# Side-chain replacements in a nanobody against a pentapeptide repeat-containing protein

The target was a pentapeptide repeat-containing protein from Trebouxiophyceae, possibly a single domain of it.

Target sequence: MDEHSSWPGAKASALALAAAAALTLSPLSAWAVSGGGGTGTGVPLAYSDQSGVNMAGKKLYKADLRGTNFANADLSGASLFGAFAKDASFKGAKLTNADLESVDFENADLSDAVLEGAQVTNAQFRGSVNIKGSDWTDVTLRKDIQKKLCSIADGTNPTTGVDTRESLFC

Starting nanobody, numbered sequentially along the chain: QVQLVESGGGLVQPGGSLRLSCVDSRSGIDYYAPNWYRQAPGKERELVAALVEGEPPGYADSVKGRFTISRDNAKNTVYLQMRDLKPEDTAVYYCNLLEKSTRRFTPWGQGTQVTVSS

Backbone model:
């Protein structure tokens, strides 16, 4: 219930994110996110191919997911709170009930993703974000974000059959 | 159309060494993030080594200090040098590359089998 309150693998290091002095920690910040994982997950996920993987319920707090390929991955119920997902692909991914609060989705590909019930408070949808065919059922959106997403919404979700514009109340 | 070709696998005793190669037959392709993955029977594919341009190499905790990723741009080849091999390293090894020009990952190849047993 409190996954929103913490970043499990790099919480202490991430607190320095707001400080300019974090430049001396650049090599650590890029790769340290996965270093606390222990068994099987020591390598950062940025710019890796994670297509089709099952990460349901996984805790990816403040993870470095830049350019990561999550196409068709199962991220249902996962927490990506505060993750850096610039240029990442979630094409066709299952994000049902995922915690996406404060995620940076700049230029992300969310086409055909199922976001039913996801939490997107303070998520960033800047740049050339693609939401064609995505399903936003039961997602609460700030009015300005809803208007932006409606301006680019198109298509029907191939998994749920839901129209993207309808799911956004456009 | 063109798959990456992984090679260099084989049967080796514990403590042994192998060097895997990943060759792209397309001349002049410039890679941003050549990566090595492995998949043991009944398990999901896992990332074991990453070489992101401009960043130091990254390794899974289970292989740090034993595996080294490198590249030879003249040969369009990415290597995984494996030392001190253990039975738990037994898997099919795959390379997958993020191309600069397309910003797309390459299709998965056939992989190369590494078997570590006495």
């Amino acid at each position: 219930m409190d996954e929103h309150s913490s970043w499990p693998g790099a919480k202490a290091s991430a607190l320095a994110l707001a400080a300019a002095a974090a430049l001396t920690l650049s090599p650590l910040s890029a790769w340290a996110v996965s270093g606390g994982g222990g068994t099987g997950t020591g390598v950062p996920l940025a710019y890796s191919d994670q297509s089709g993987v099952n990460m349901a319920g996984k805790k990816l707090y403040k993870a470095d997911l830049r350019g990561t390929n999550f196409a068709n991955a199962d991220l249902s119920g996962a927490s990506l709170f505060g993750a850096f997902a610039k240029d990442a692909s979630f094409k066709g991914a299952k994000l049902t009930n995922a915690d996406l609060e404060s995620v940076d989705f700049e230029n992300a590909d969310l086409s055909d993703a199922v976001l039913e019930g996801a939490q997107v408070t303070n998520a960033q949808f800047r740049g050339s974000v693609n939401i064609k065919g995505s399903d936003w059922t039961d997602v609460t959106l700030r009015k300005d974000i809803q208007k932006k997403l409606c301006s680019i919404a198109d298509g029907t979700n191939p998994t749920t059959g839901v129209d993207t514009r309808e799911s956004l109340f456009c | 159309q063109v798959q990456l070709v992984e090679s260099g696998g084989g049967l080796v005793q514990p403590g042994g060494s192998l060097r895997l190669s990943c060759v792209d037959s397309r001349s002049g392709i410039d890679y941003y993030a050549p990566n090595w993955y492995r998949q043991a029977p009944g398990k999901e594919r896992e990332l074991v080594a990453a070489l992101v341009e401009g960043e130091p190499p990254g390794y899974a905790d289970s292989v740090k200090g034993r595996f080294t990723i490198s590249r030879d741009n003249a040969k369009n080849t990415v290597y995984l040098q494996m030392r001190d091999l253990k039975p738990e390293d037994t898997a099919v090894y795959y390379c997958n590359l993020l191309e600069k020009s397309t910003r797309r990952f390459t299709p998965w190849g056939q992989g190369t089998q590494v078997t570590v047993s006495s």

All structures were predicted, and every binding outcome was computed from them rather than measured.

## Round 1: P56S and G58S

Our calculations indicated that P56S and G58S together favored complex formation. In the binder's CDR2, neither proline nor serine at position 56 held a steady contact. G58 had grazed target V43, and S58 reached P44 as well. The pose shifted, bringing binder D61 against target T41 and loosening binder N96 from target D49. Both replacements alter backbone flexibility, which may have reseated the loop, but neither could be credited alone. The variant became the parent sequence.

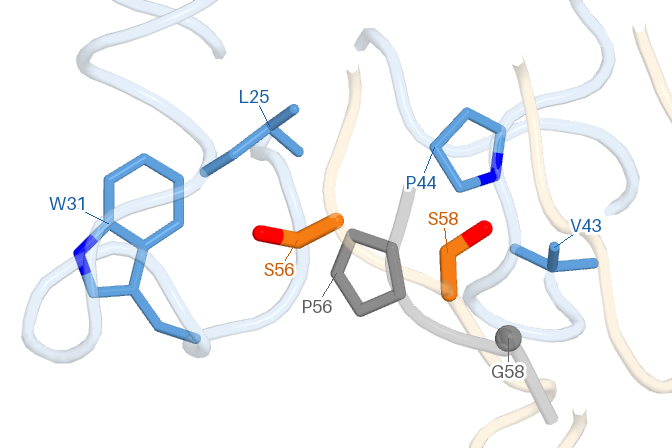
G58S and P56S near target V43 and P44, with old side chains in gray, new ones in orange and target residues in blue. Dashes in these pictures mark polar contacts in a single prediction; a bond that most other predictions lack is treated as absent in the text.

## Round 2: V52F and F105M

V52F in CDR2 and F105M in CDR3 were predicted to disfavor binding strongly. In the parent sequence, binder V52 had rested against target Y47, while F105 had covered Y47, S48, D49 and N69. The variant could not be placed reliably on the target. Crowding beside Y47 and the loss of a flat ring at position 105 were both plausible causes. Neither replacement was kept.

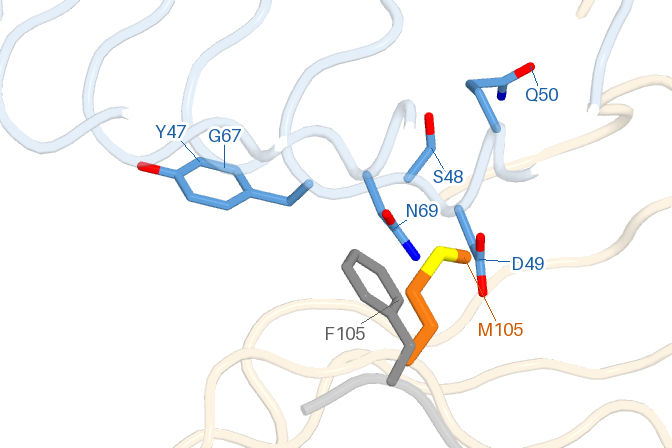
F105M overlaid on the parent's pose, near target Y47, S48, D49 and N69.

## Round 3: E55R and R103L

E55R with R103L appeared, in the models, to impair binding severely. Binder E55 in CDR2 had formed a salt bridge with target R66, whereas R103 in CDR3 had no stable partner in this parent sequence. No dependable pose emerged. Putting a positive charge opposite R66 was the likelier problem, although R103L was not tested separately. The pair was dropped.

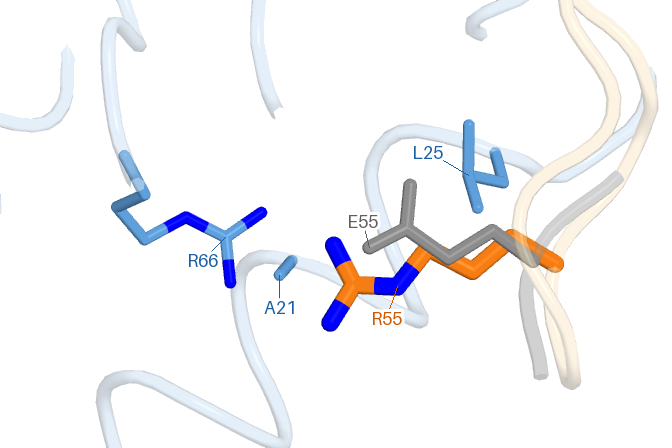
E55R overlaid on the parent's pose, near target R66.

## Round 4: Y59F and F105Y

With Y59F and F105Y, the binder was predicted to engage the target far less readily. One replacement removed a hydroxyl from CDR2 residue Y59, which only brushed target G42 and V43. The other added one to F105, the ring lying across target Y47, S48, D49 and N69. The variant's placement was uncertain, and the old contacts did not explain so large a penalty for such small changes. The parent sequence stayed.

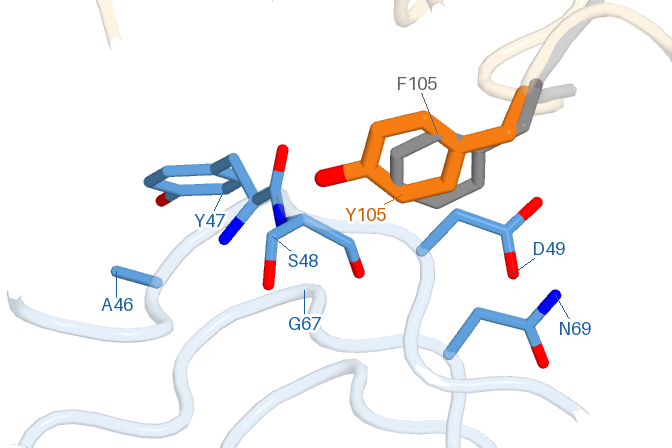
F105Y overlaid on the parent's pose, near target Y47, S48, D49 and N69.

## Round 5: Y32D and N96A

Relative to the parent sequence, Y32D and N96A made the predicted interaction much weaker. Binder Y32 in CDR1 had leaned on target Y47, and N96 in CDR3 had lightly touched D49. No convincing complex was found. A short, charged aspartate may have been a poor neighbor for the Y47 ring, and alanine could offer D49 no polar group. Both were discarded.

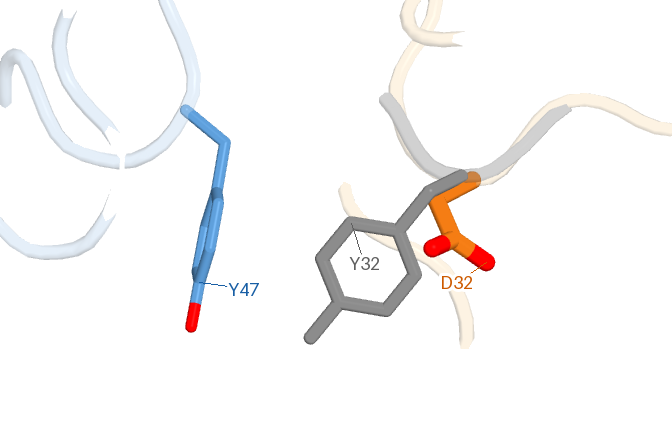
Y32D overlaid on the parent's pose, near target Y47.

## Round 6: Y59R and F105Y

Next came Y59R with F105Y, which badly hurt predicted binding. Arginine introduced a charge where binder Y59 had skimmed target G42 and V43, and the ring over target Y47 to D49 again gained a hydroxyl. As in round 4, the pose was unresolved. F105Y was common to both rounds and thus the suspect in this parent sequence, though it was never tried alone. The variant was set aside.

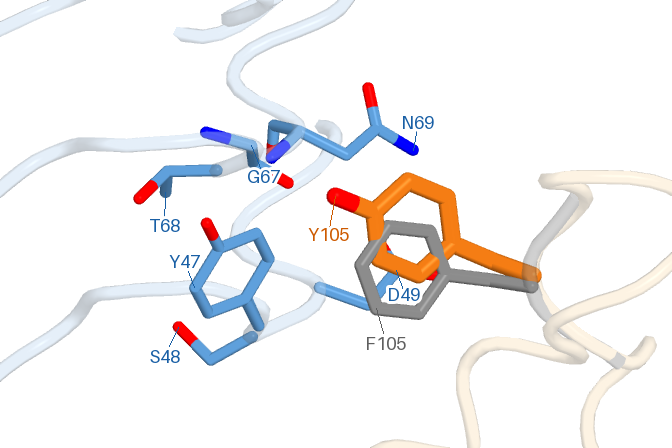
F105Y overlaid on the parent's pose, near target S48, D49, G67 and N69.

## Round 7: P34M and V52I

The calculations indicated that P34M and V52I favored complex formation. CDR1 position 34 made no lasting target contact before or after, while I52 lay against target Y47 as valine had. In the adjusted pose, binder R45 hydrogen-bonded to the backbone of target S51, and binder N96 settled back against D49. Isoleucine may have fitted the ring more snugly, or removing proline may have relaxed CDR1. Both replacements entered the parent sequence.

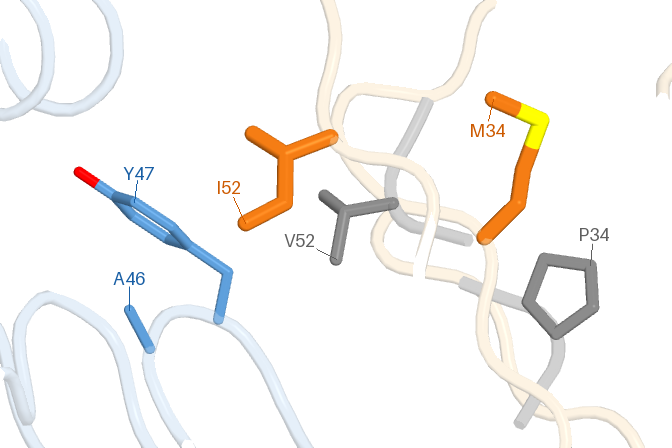
V52I and P34M, with target A46 and Y47.

## Round 8: I52M and F105Y

I52M and F105Y, both within the binding region, strongly disfavored binding in the prediction. Binder M52 still met target Y47, but the nanobody adopted a different pose. Y105 kept S48 and gave up Y47, D49 and N69, instead lying against target W31 and hydrogen-bonding to the backbone of P44. The new contacts apparently did not make up for the old arrangement, though either replacement could have caused the move. Neither was retained.

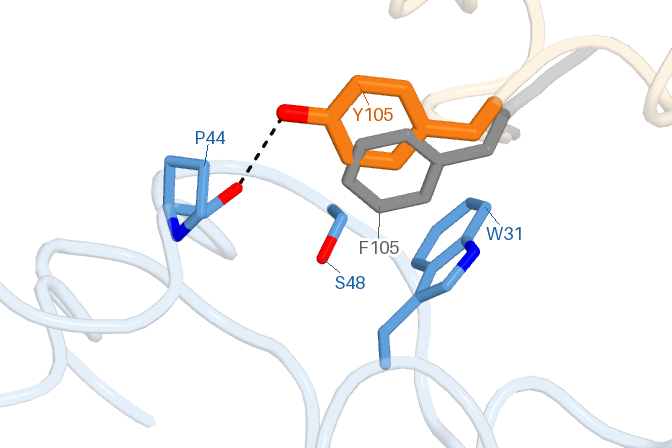
F105Y near target W31, P44 and S48, with the old binder overlaid on the new pose.

## Round 9: Y32K

Y32K appeared to improve modelled binding. Binder K32 rested on target Y47, as tyrosine had, and with a shift in pose binder R103 regained the salt bridge to target D87 seen in the starting design. Lysine can lay its long carbon chain along an aromatic ring with its positive charge nearby, a possibility that the aspartate of round 5 lacked. This single replacement showed that position 32 did not need a ring, and it was carried forward.

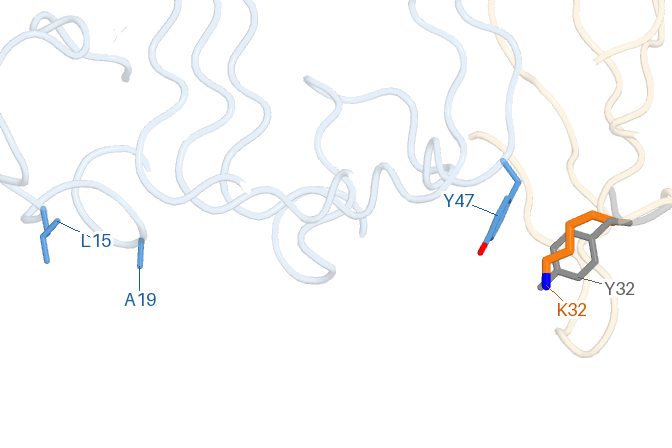
Y32K beside target Y47, with L15 and A19 also drawn.

## Round 10: F105H

Carrying F105H, the binder was expected to bind about as readily as before. H105 still lay against target S48 and D49, but it exchanged packing on Y47 for a hydrogen bond to that residue's backbone and lost N69. As the pose moved, binder E44 and R45 released target N54 and S51. The added polar bond may have offset these losses. The parent sequence kept F105.

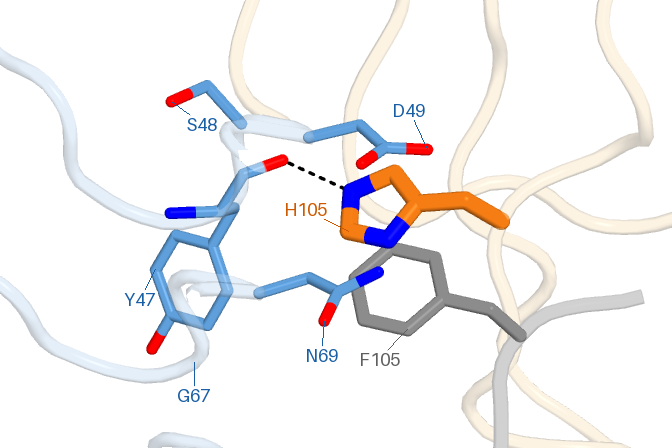
F105H near target Y47, S48, D49 and N69.

## Round 11: I52W

Compared with the parent sequence, I52W made the computed interaction weaker. Binder I52 had contacted only target Y47, whereas tryptophan spread over P44, A46 and Y47. The pose shifted, and binder E44 and R45 lost their hold on target N54 and S51. The bulky indole probably pushed the binder into a poorer fit, although those same distant losses had been tolerated in round 10. Isoleucine was retained.

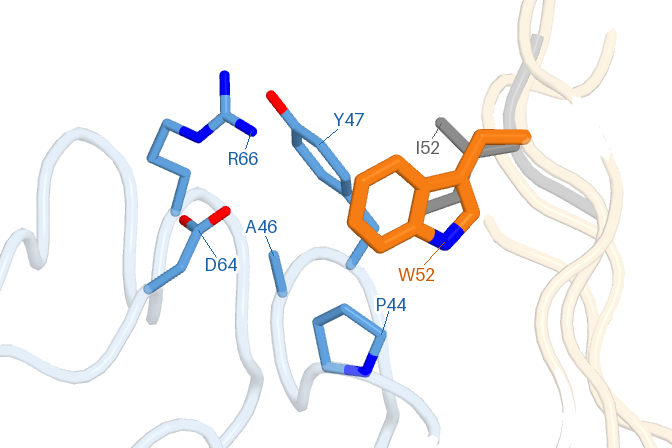
I52W near target P44, A46 and Y47, with the old binder overlaid on the new pose.

## Round 12: Y59N and L98E

Y59N and L98E were tried next, and they sharply reduced predicted binding. Binder Y59 had been marginal to target G42 and V43, but L98 in CDR3 had pressed directly against Y47. The variant yielded no trustworthy pose. Placing a carboxylate at that hydrophobic contact seemed the more probable cause, though the pairing left this unproven. Both replacements were dropped.

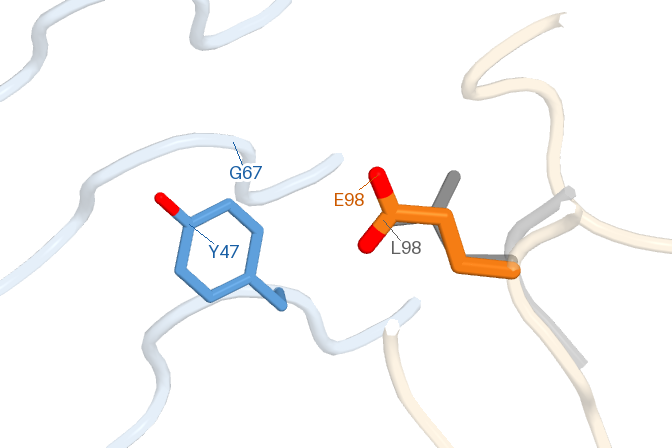
L98E overlaid on the parent's pose, near target Y47 and G67.

## Round 13: Y59F and F105Y

Our calculations indicated that Y59F and F105Y were now roughly neutral toward complex formation. Binder F59 grazed target G42 and V43 as before. Y105 preserved the packing on target Y47, S48, D49 and N69 and added hydrogen bonds to the backbones of S48 and G67, while a shift brought binder A33 against Y47.

The same pair had been heavily penalized in round 4, before P34M, V52I and Y32K were present, so its predicted effect depended on the surrounding sequence. With no clear gain, it was not adopted.

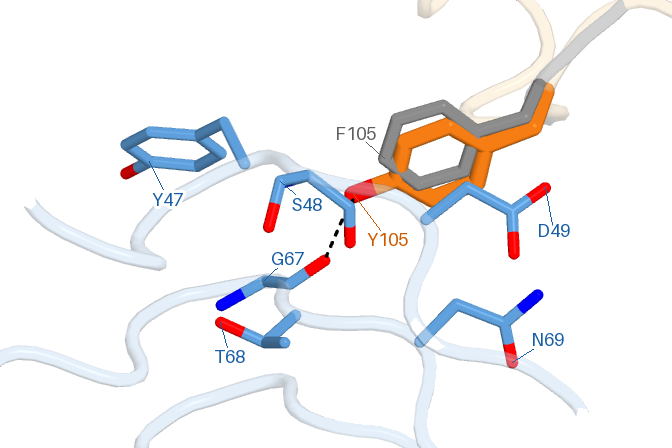
F105Y near target S48, G67 and N69, with the old binder overlaid on the new pose.

## Round 14: R103Q and F105Y

R103Q and F105Y in CDR3 had an essentially neutral influence on predicted binding. Binder Q103 lost arginine's salt bridge to target D87 and found no steady substitute. In a shifted pose, Y105 again kept the phenylalanine contacts and bonded to the backbones of target S48 and G67. Either those bonds compensated or the salt bridge contributed little. The parent sequence was unchanged.

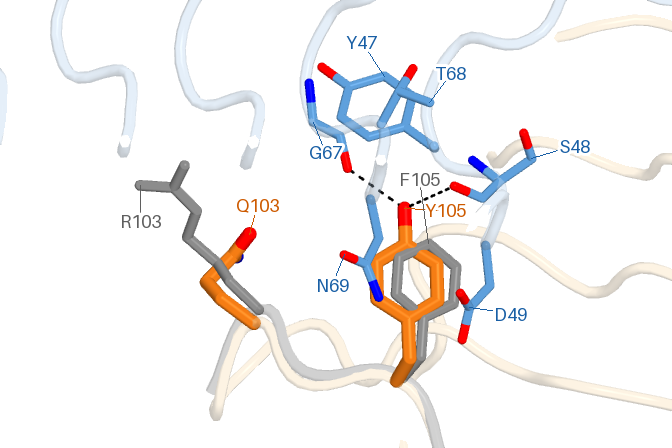
F105Y and R103Q with target Y47, S48, D49 and G67, the old binder overlaid on the new pose.

## Round 15: S58D and N96A

S58D with N96A appeared to impair computed binding greatly. Binder S58 had brushed target V43 and P44, and D58 sat against P44 alone. N96, which in this parent sequence hydrogen-bonded to target D49, lost steady contact as alanine. Depriving that carboxylate of a partner was a plausible cause, and N96A had also featured in round 5. Each time, however, it came with a new aspartate that could have shared the blame. The pair was discarded.

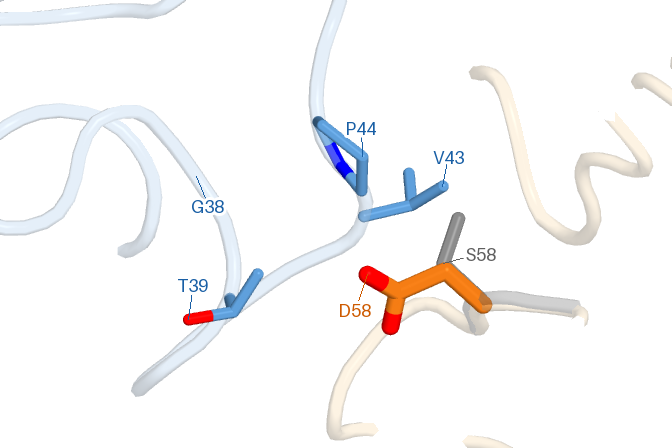
S58D near target V43 and P44, with the old binder overlaid on the new pose.

## Round 16: Y59L

With Y59L, the binder was predicted to bind much as before. Although the pose shifted, leucine made the same glancing contact with target G42 and V43 as tyrosine. Neither the ring nor the hydroxyl therefore seemed necessary at this peripheral site. The parent sequence kept Y59.

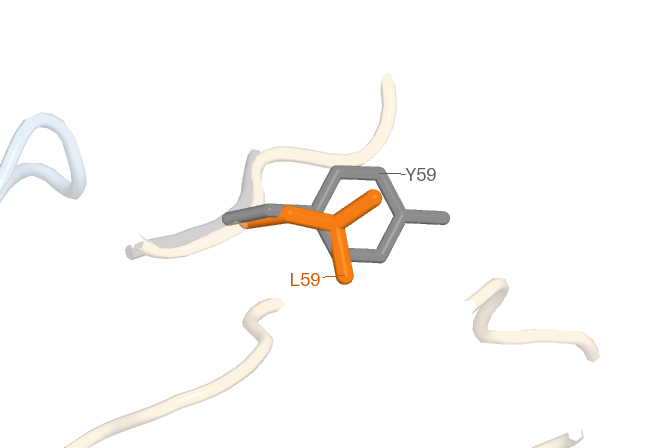
A close-up of Y59L, with no target residue near enough to be drawn.

## Round 17: Y59E and F105V

Relative to the parent sequence, Y59E and F105V weakened the predicted interaction. Binder E59 still skimmed target G42 and V43, but V105 reached only D49, abandoning Y47, S48 and N69. In the shifted pose, binder N35 gained packing on target S48, while E44 lost its packing on N54 and R45 its bond to S51. Valine was probably too small to cover this patch, although the new charge at position 59 may have contributed. Neither was kept.

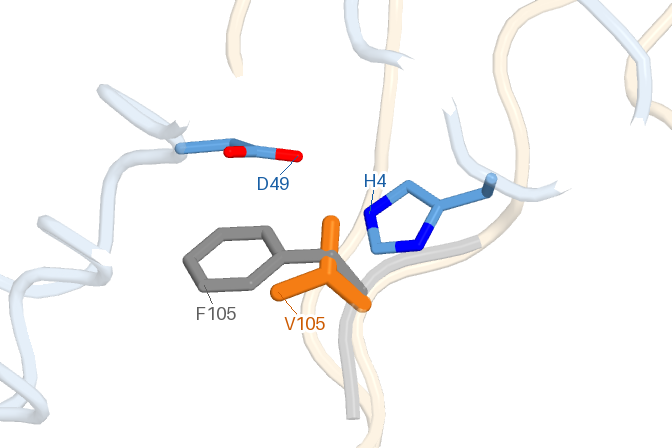
F105V near target D49, with the old binder overlaid on the new pose.

## Round 18: E55F and S58G

Then came E55F with S58G, which hurt predicted binding. Binder F55 traded the salt bridge to target R66 for packing against W31, and G58 brushed V43 but no longer P44. The pose moved, separating binder L47 from target S48. The aromatic contact seemed a poor exchange for the charge pair, though partly undoing round 1 may also have mattered. The parent sequence stood.

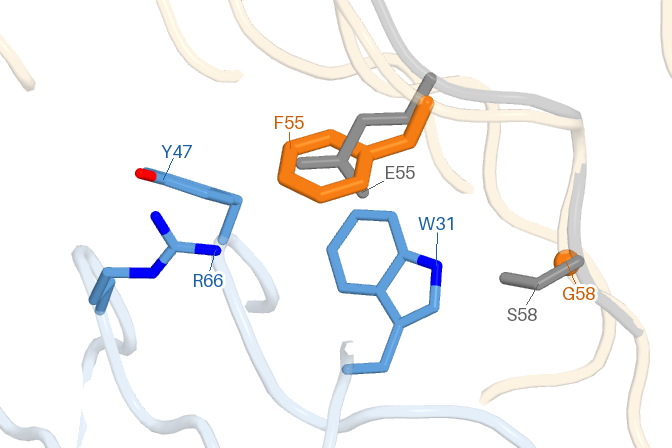
E55F and S58G with target W31, Y47 and R66, the old binder overlaid on the new pose.

## What the predictions favored for this target

The best design was the round 9 variant, carrying Y32K, P34M, V52I, P56S and G58S. It was predicted to bind far better than the starting nanobody, with moderate confidence in the modelled interface.

Final sequence: QVQLVESGGGLVQPGGSLRLSCVDSRSGIDYKAMNWYRQAPGKERELVAALIEGESPSYADSVKGRFTISRDNAKNTVYLQMRDLKPEDTAVYYCNLLEKSTRRFTPWGQGTQVTVSS

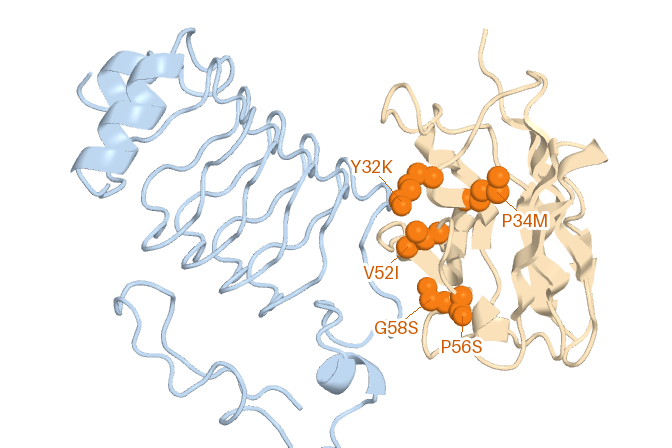
The final complex, with the target in pale blue, the binder in pale orange and side chains that differ from the start as orange spheres.

The interface centered on the target loop from Y47 to D49. Binder K32, I52, L98 and F105 surrounded Y47, and N35 bonded to its backbone. Target D49 was held by binder Y37, N96, F105 and W108. Framework residues E44, R45, L47 and D61 extended the contact along the target between T41 and N54, though none was itself varied.

The predictions favored lysine over tyrosine at binder position 32 and were consistent with a medium-sized, branched hydrophobic residue at 52. Position 105 appeared to need a ring: phenylalanine served throughout, while histidine and tyrosine were tolerated once K32 was present. Paired replacements also suggested keeping leucine at 98, a hydrogen-bond donor at 96 for target D49, and an acidic residue at 55 opposite target R66. Positions 59 and 103 looked more permissive.

The clearest thing to avoid was tryptophan at binder position 52. Less certainly, the predictions argued against acidic side chains beside target Y47, a positive charge facing R66, alanine at binder position 96 and a non-aromatic residue at 105.